Designing a nanobody against a YgiT-type zinc finger protein

A proline sits near the point where a strand gives way to a helix in the target, a YgiT-type zinc finger domain-containing protein. Around it, hydrophobic and charged side chains form the site for a nanobody (VHH) binder. Every structure and binding effect described here is computed, not measured.

Target sequence: MKCTILGCPGEYEDRTVVHTVKQQGNVVVIDHVPAEVCSVCGDVLLTPDTIRRIEKLLDTMPQPAKAVPLYEFA

Starting binder: EVQLVESGGGLVQPGGSLTLSCAASGFTVSNARMAWYRQAPGKKRELVAGILDNGVKVYMDSVKGRFTISRDNAKNSVYLQMNSLRAEDTAVYYCARNYGGFFDEDNVAHWGQGTLVTVSS

Numbering runs sequentially along each chain, without an antibody scheme. At the start, the binder's CDR2 loop lies along target Asp43 to Leu46 and reaches Pro48, while CDR3 meets the helix. Each trial makes swaps in the parent sequence, meaning the best binder so far.

Problem 1. Is the CDR3 variant G100R predicted to be worse at binding than the parent sequence?

Solution. No, it is predicted to be better, and the swap is kept. Binder Gly100 has no stable contact, whereas arginine rests against target Leu58. Its long hydrocarbon stem may help by covering that leucine.

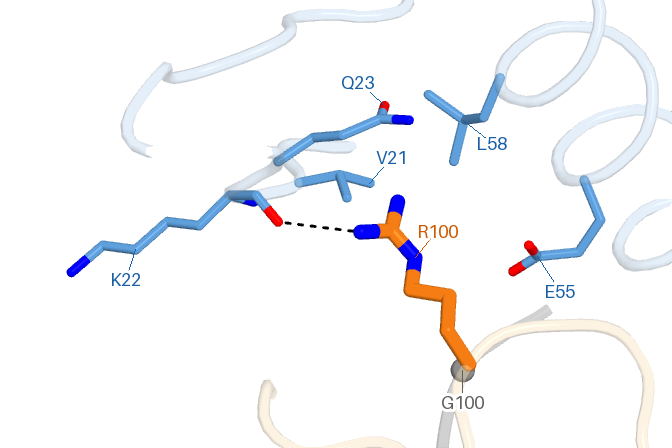
G100R is shown near target Gln23, Glu55 and Leu58, with the old side chain gray, the new one orange and target residues blue. These views use one predicted model apiece and draw its polar contacts as dashes; a bond that most other predictions lack is treated as absent in the text.

Problem 2. How do V56A in CDR2 and F103L and N107Y in CDR3 together affect the predicted favorability of binding?

Solution. It goes up, and all three carry forward. Binder Ala56 touches target Val44 and Leu46, as valine does. Where binder Phe103 only grazes target Ile51, leucine lies against Ile51, Arg52 and Glu55 and makes a backbone hydrogen bond to Glu55. Binder position 107, previously unengaged, now meets target Glu55 and hydrogen bonds to Asp59. Better coverage of the helix may outweigh a lost salt bridge between binder Arg33 and target Glu55, but this trial isolates no single swap.

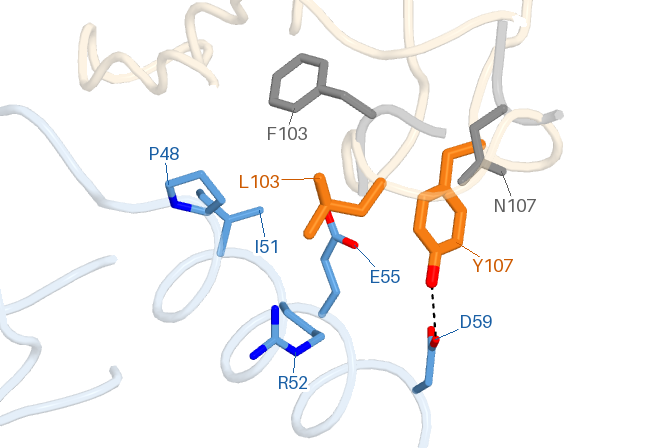
F103L and N107Y are shown with target Ile51, Arg52, Glu55 and Asp59.

Problem 3. Does K57I in CDR2 bring about stronger predicted binding than that of the parent sequence?

Solution. No, predicted binding weakens greatly, and the swap is dropped. Isoleucine keeps the backbone hydrogen bonds to target Val44 and Leu46 but cannot replace lysine's salt bridge to Asp43. The pose also shifts, and binder Leu103 loses hold of target Glu55. The missing charge is a likely cause.

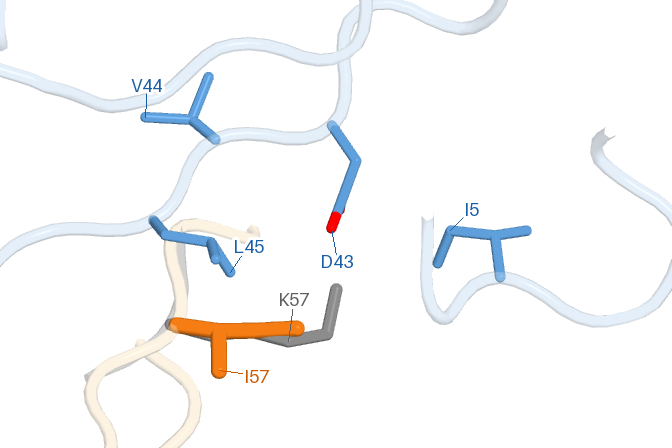
K57I is shown with target Asp43, Val44 and Leu45.

Problem 4. In the model, does K57Y tighten or loosen the complex?

Solution. It loosens the modelled complex greatly, so lysine stays. Tyrosine preserves the backbone pairing and even touches target Asp43, but it forms no salt bridge. Contact with this acid seems a poor substitute for an opposite charge.

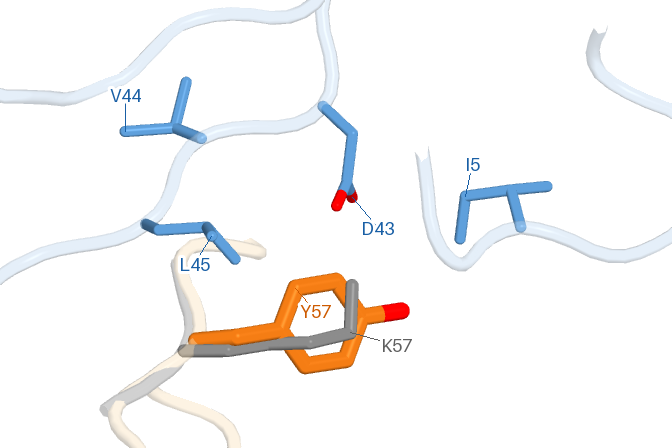
K57Y appears beside target Asp43, Val44 and Leu45.

Problem 5. If Y59K is introduced in CDR2, does predicted binding go down?

Solution. Yes, it drops, and the parent sequence stands. Binder Tyr59 rests on target Leu45. Lysine instead forms a salt bridge with target Glu36 and a backbone hydrogen bond with Leu46, while binder Lys64 loses its own bridge to that glutamate. The swap appears to trade one charge pair for another at the cost of hydrophobic packing.

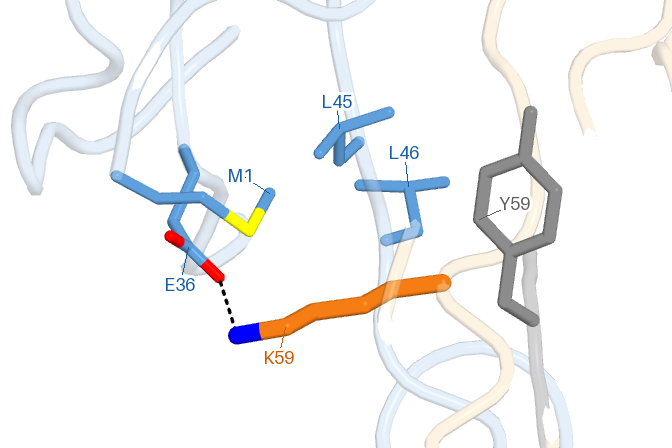
Y59K is shown with target Met1, Glu36, Leu45 and Leu46.

Problem 6. Is the CDR3 variant L103F expected to bind worse than the parent sequence?

Solution. No, they are comparable in the model, and leucine stays. Phenylalanine keeps leucine's contacts with target Ile51, Arg52 and Glu55 and adds Pro48. Either hydrophobic side chain seems to fit, which suggests that F103L alone does not account for the gain in trial 2.

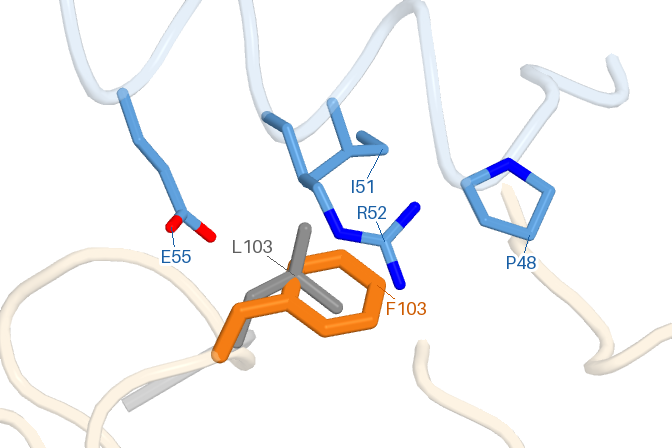
L103F is shown with target Pro48, Ile51, Arg52 and Glu55.

Problem 7. How is the computed favorability of binding affected by R100H in CDR3?

Solution. It is essentially unaffected, and arginine stays. In this parent sequence, binder Arg100 forms a salt bridge with target Asp59, which histidine only brushes. That charge pair appears dispensable.

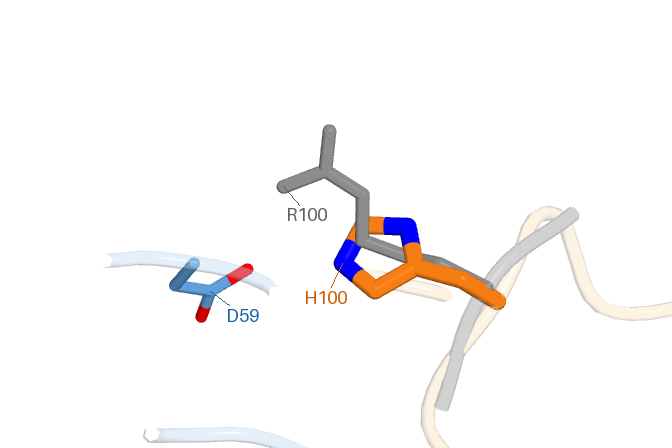
R100H appears beside target Asp59.

Problem 8. Do N54I and V58Y in CDR2, with G101L in CDR3, bring about stronger predicted binding?

Solution. No, predicted binding weakens, and none is kept. Binder Ile54 gains packing against target His19, and binder Leu101 against target Ile54. However, binder Tyr58 keeps only target Ile51 where valine also covers Pro48, and binder Tyr107 loses target Glu55 and Asp59. The added bulk may unsettle the fit on the helix, though no one swap can be blamed here.

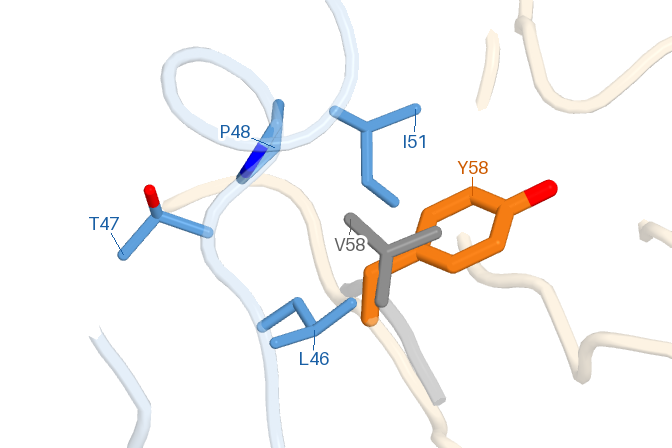
V58Y is shown with target Leu46, Thr47, Pro48 and Ile51.

Problem 9. In the model, does V58M in CDR2 tighten or loosen the complex?

Solution. Neither; the modelled complex is about as tight, and valine stays. Both side chains sit against target Pro48 and Ile51, so the smaller one seems enough for this hydrophobic patch.

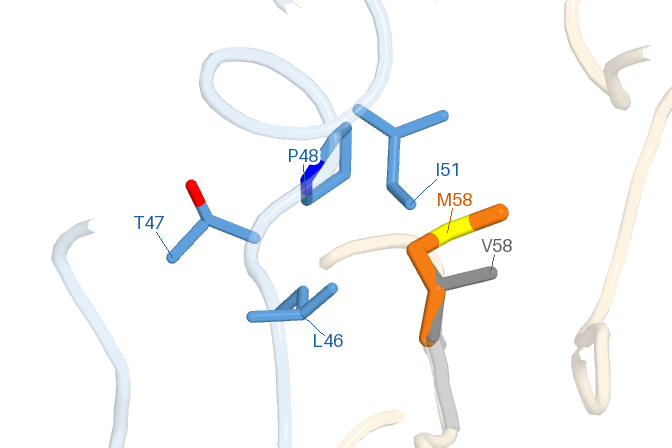
V58M appears beside target Pro48 and Ile51.

Problem 10. If R33Y is introduced in CDR1, does predicted binding go down?

Solution. No, it goes up, and R33Y joins the parent sequence. Arginine's hydrogen bond to the backbone of target Lys22 disappears, and tyrosine only skims His19 and Val21. Meanwhile, binder Arg100 gains a hydrogen bond to target Gln23 and packing against Gln23 and Leu58. Tyrosine's own contacts explain little, so the benefit may be indirect.

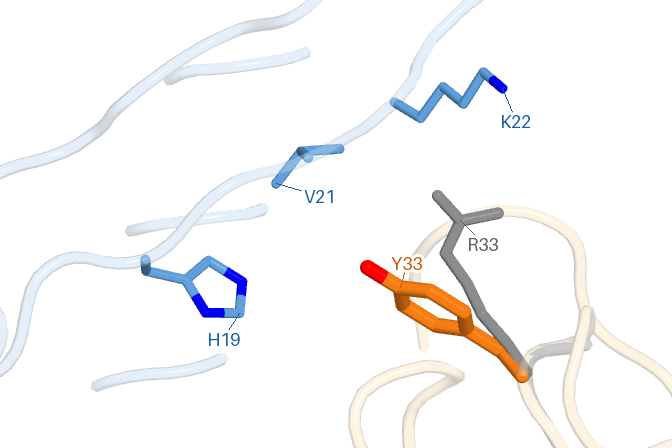
R33Y is shown with target His19, Val21 and Lys22.

Problem 11. Is the CDR3 variant F102G predicted to be worse at binding than the parent sequence?

Solution. Yes, far worse in the model, so phenylalanine stays. Glycine retains the backbone hydrogen bond to target Glu55 but has no ring to lay against Ile51. Binder Met60 also loses target Pro48, and binder Arg100 loses target Gln23. Lost hydrophobic contact and a floppier loop are plausible causes.

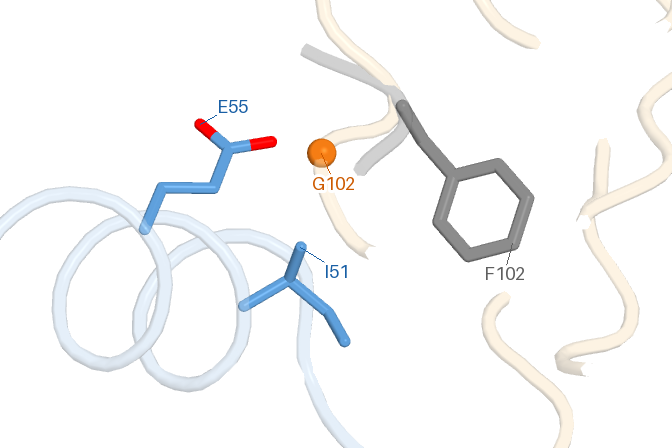
F102G is shown with target Ile51 and Glu55.

Problem 12. How does Y99R in CDR3 affect the predicted favorability of binding?

Solution. It is about the same, and the swap is not adopted. Neither side chain has a lasting contact with the target, which probably explains why so different a residue is tolerated.

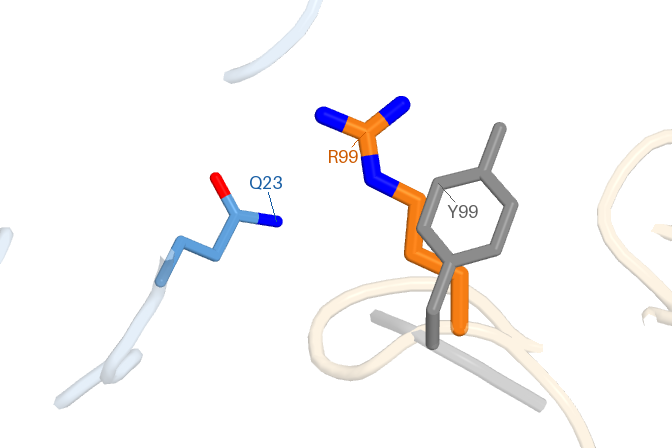
Y99R is shown with target Gln23.

Problem 13. Does G101L on its own bring about stronger predicted binding?

Solution. No, predicted binding weakens, and glycine stays. Binder Gly101 hardly meets target Glu55, whereas leucine settles against Ile51. Its binder neighbor Arg100, however, loses target Gln23 and Leu58. As in trial 8, a new leucine contact comes with losses elsewhere in CDR3, suggesting that the loop's shape benefits from glycine.

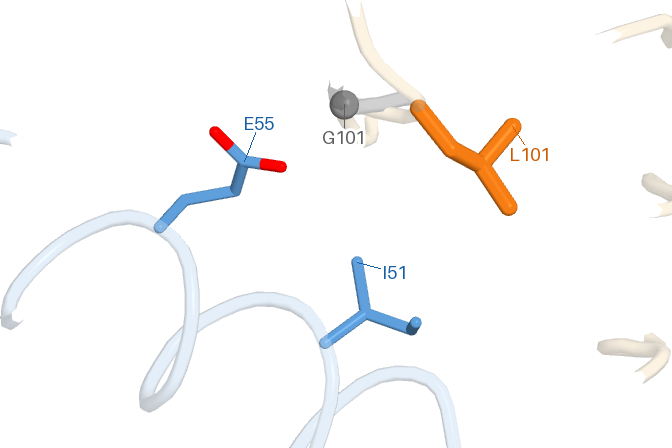
G101L appears beside target Ile51 and Glu55.

Problem 14. In the model, does R100Y tighten or loosen the complex?

Solution. Neither; modelled binding is about the same, and arginine stays. Tyrosine also lies against target Gln23 and Leu58, and it offers Asp59 a hydrogen bond in place of the salt bridge. Together with the histidine result, this suggests that a sizeable side chain matters more here than charge.

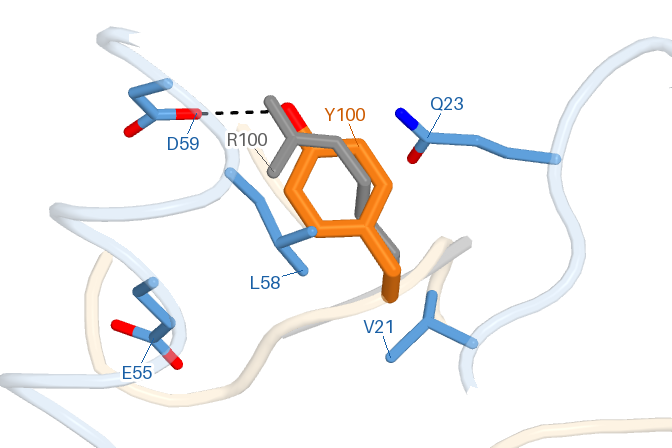
R100Y is shown with target Gln23, Leu58 and Asp59.

Problem 15. If Y33S in CDR1 is introduced with F102Y and Y107N in CDR3, does predicted binding go down?

Solution. No, it holds steady, and the parent sequence stands. Binder Ser33 and Asn107 make no stable contact. Binder Tyr102 leaves target Ile51 for Glu55, Leu58 and Asp59, supplying the hydrogen bond to Asp59 that binder Tyr107 otherwise makes. One tyrosine may be covering for another, and new hydrogen bonds from binder Asn54 to target His19 and Thr20 may also help.

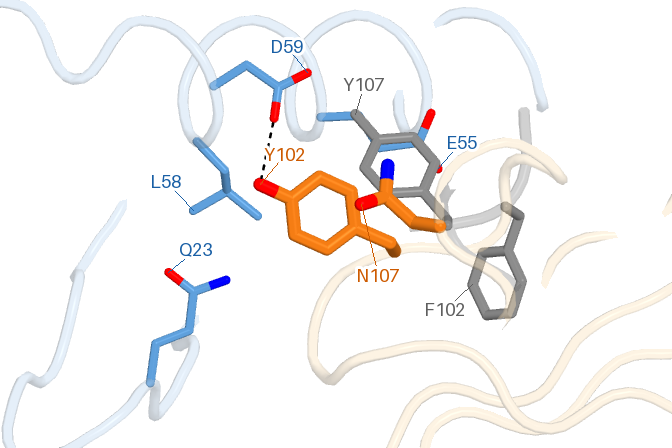
F102Y and Y107N are shown with target Glu55, Leu58 and Asp59, the old binder laid onto the new pose.

Problem 16. Is the CDR2 variant Y59R expected to bind worse than the parent sequence?

Solution. Yes, it is predicted to be far worse, so tyrosine stays. Arginine replaces the ring's packing against target Leu45 with glancing contacts scattered over Met1, Thr4, Leu45, Leu46 and Pro48. As with lysine, a flexible charged chain seems ill suited to this largely nonpolar spot.

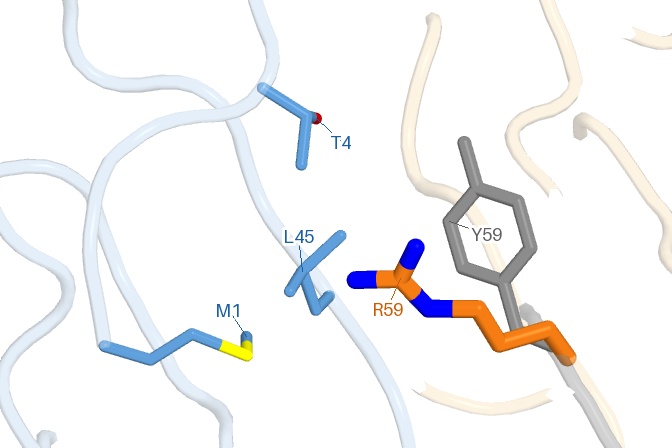
Y59R is shown with target Met1, Thr4 and Leu45.

Problem 17. How does K57Y affect the computed favorability of binding now that the parent sequence carries R33Y?

Solution. It goes down sharply, and lysine stays. The variant has no reliable modelled placement, so its contacts cannot be read. Tyrosine cannot form lysine's salt bridge with target Asp43, a possible cause that fits the earlier swaps here.

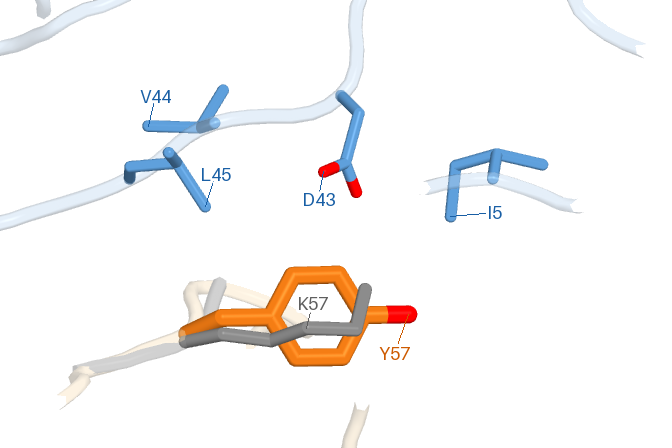
K57Y is shown with target Ile5, Asp43, Val44 and Leu45.

Problem 18. Does Y59K in CDR2, with F102N and Y107T in CDR3, bring about stronger predicted binding?

Solution. No, predicted binding weakens greatly, and none is kept. Binder Lys59 again leaves target Leu45 and takes over the salt bridge to Glu36. Binder Asn102 touches target Glu55 but not Ile51, and binder Thr107 has no steady partner. Removing aromatic packing from both strand and helix probably adds up, though each swap's share is unknown.

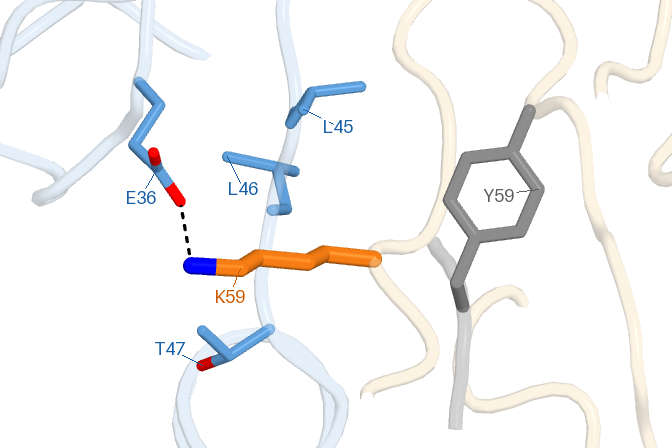
Y59K is shown with target Glu36, Leu45, Leu46 and Thr47.

The best design overall comes from trial 10 and carries R33Y, V56A, G100R, F103L and N107Y. It is predicted to bind far better than the starting binder, and its interface is modelled with confidence.

Final binder: EVQLVESGGGLVQPGGSLTLSCAASGFTVSNAYMAWYRQAPGKKRELVAGILDNGAKVYMDSVKGRFTISRDNAKNSVYLQMNSLRAEDTAVYYCARNYRGFLDEDYVAHWGQGTLVTVSS

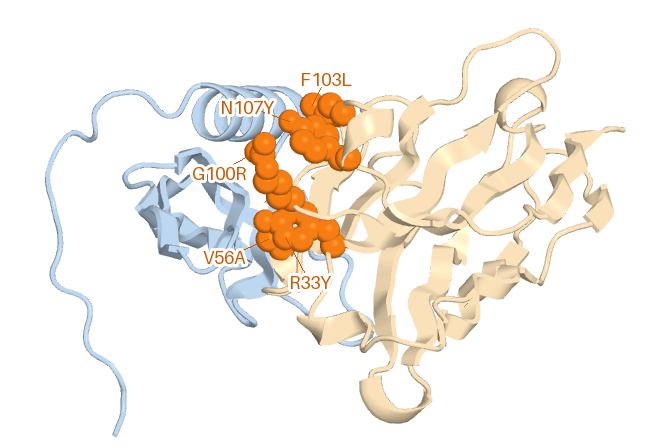
The whole final complex shows the target in pale blue and the binder in pale orange, with side chains that differ from the start as orange spheres.

Along the target's strand, the predictions favor a CDR2 that pairs backbone to backbone with target Val44 and Leu46. They favor binder Lys57 opposite target Asp43, and binder Tyr59 on target Leu45. Modest hydrophobic side chains suffice nearby: alanine at binder position 56, and valine or methionine at 58. In the framework, binder Met60 meets target Pro48 and binder Lys64 pairs with target Glu36, though neither is tested by a swap.

Along the helix, the predictions favor an aromatic ring at binder position 102 and leucine or phenylalanine at 103, around target Ile51 and Glu55. A binder tyrosine can reach target Asp59 from 107 or, in one combination, from 102. Binder position 100 accepts arginine, histidine or tyrosine, and position 33 does better with tyrosine than arginine. The swaps to avoid are those that remove the binder's charge at 57, put a positive charge at 59, crowd Gly101 with leucine or strip the ring from 102.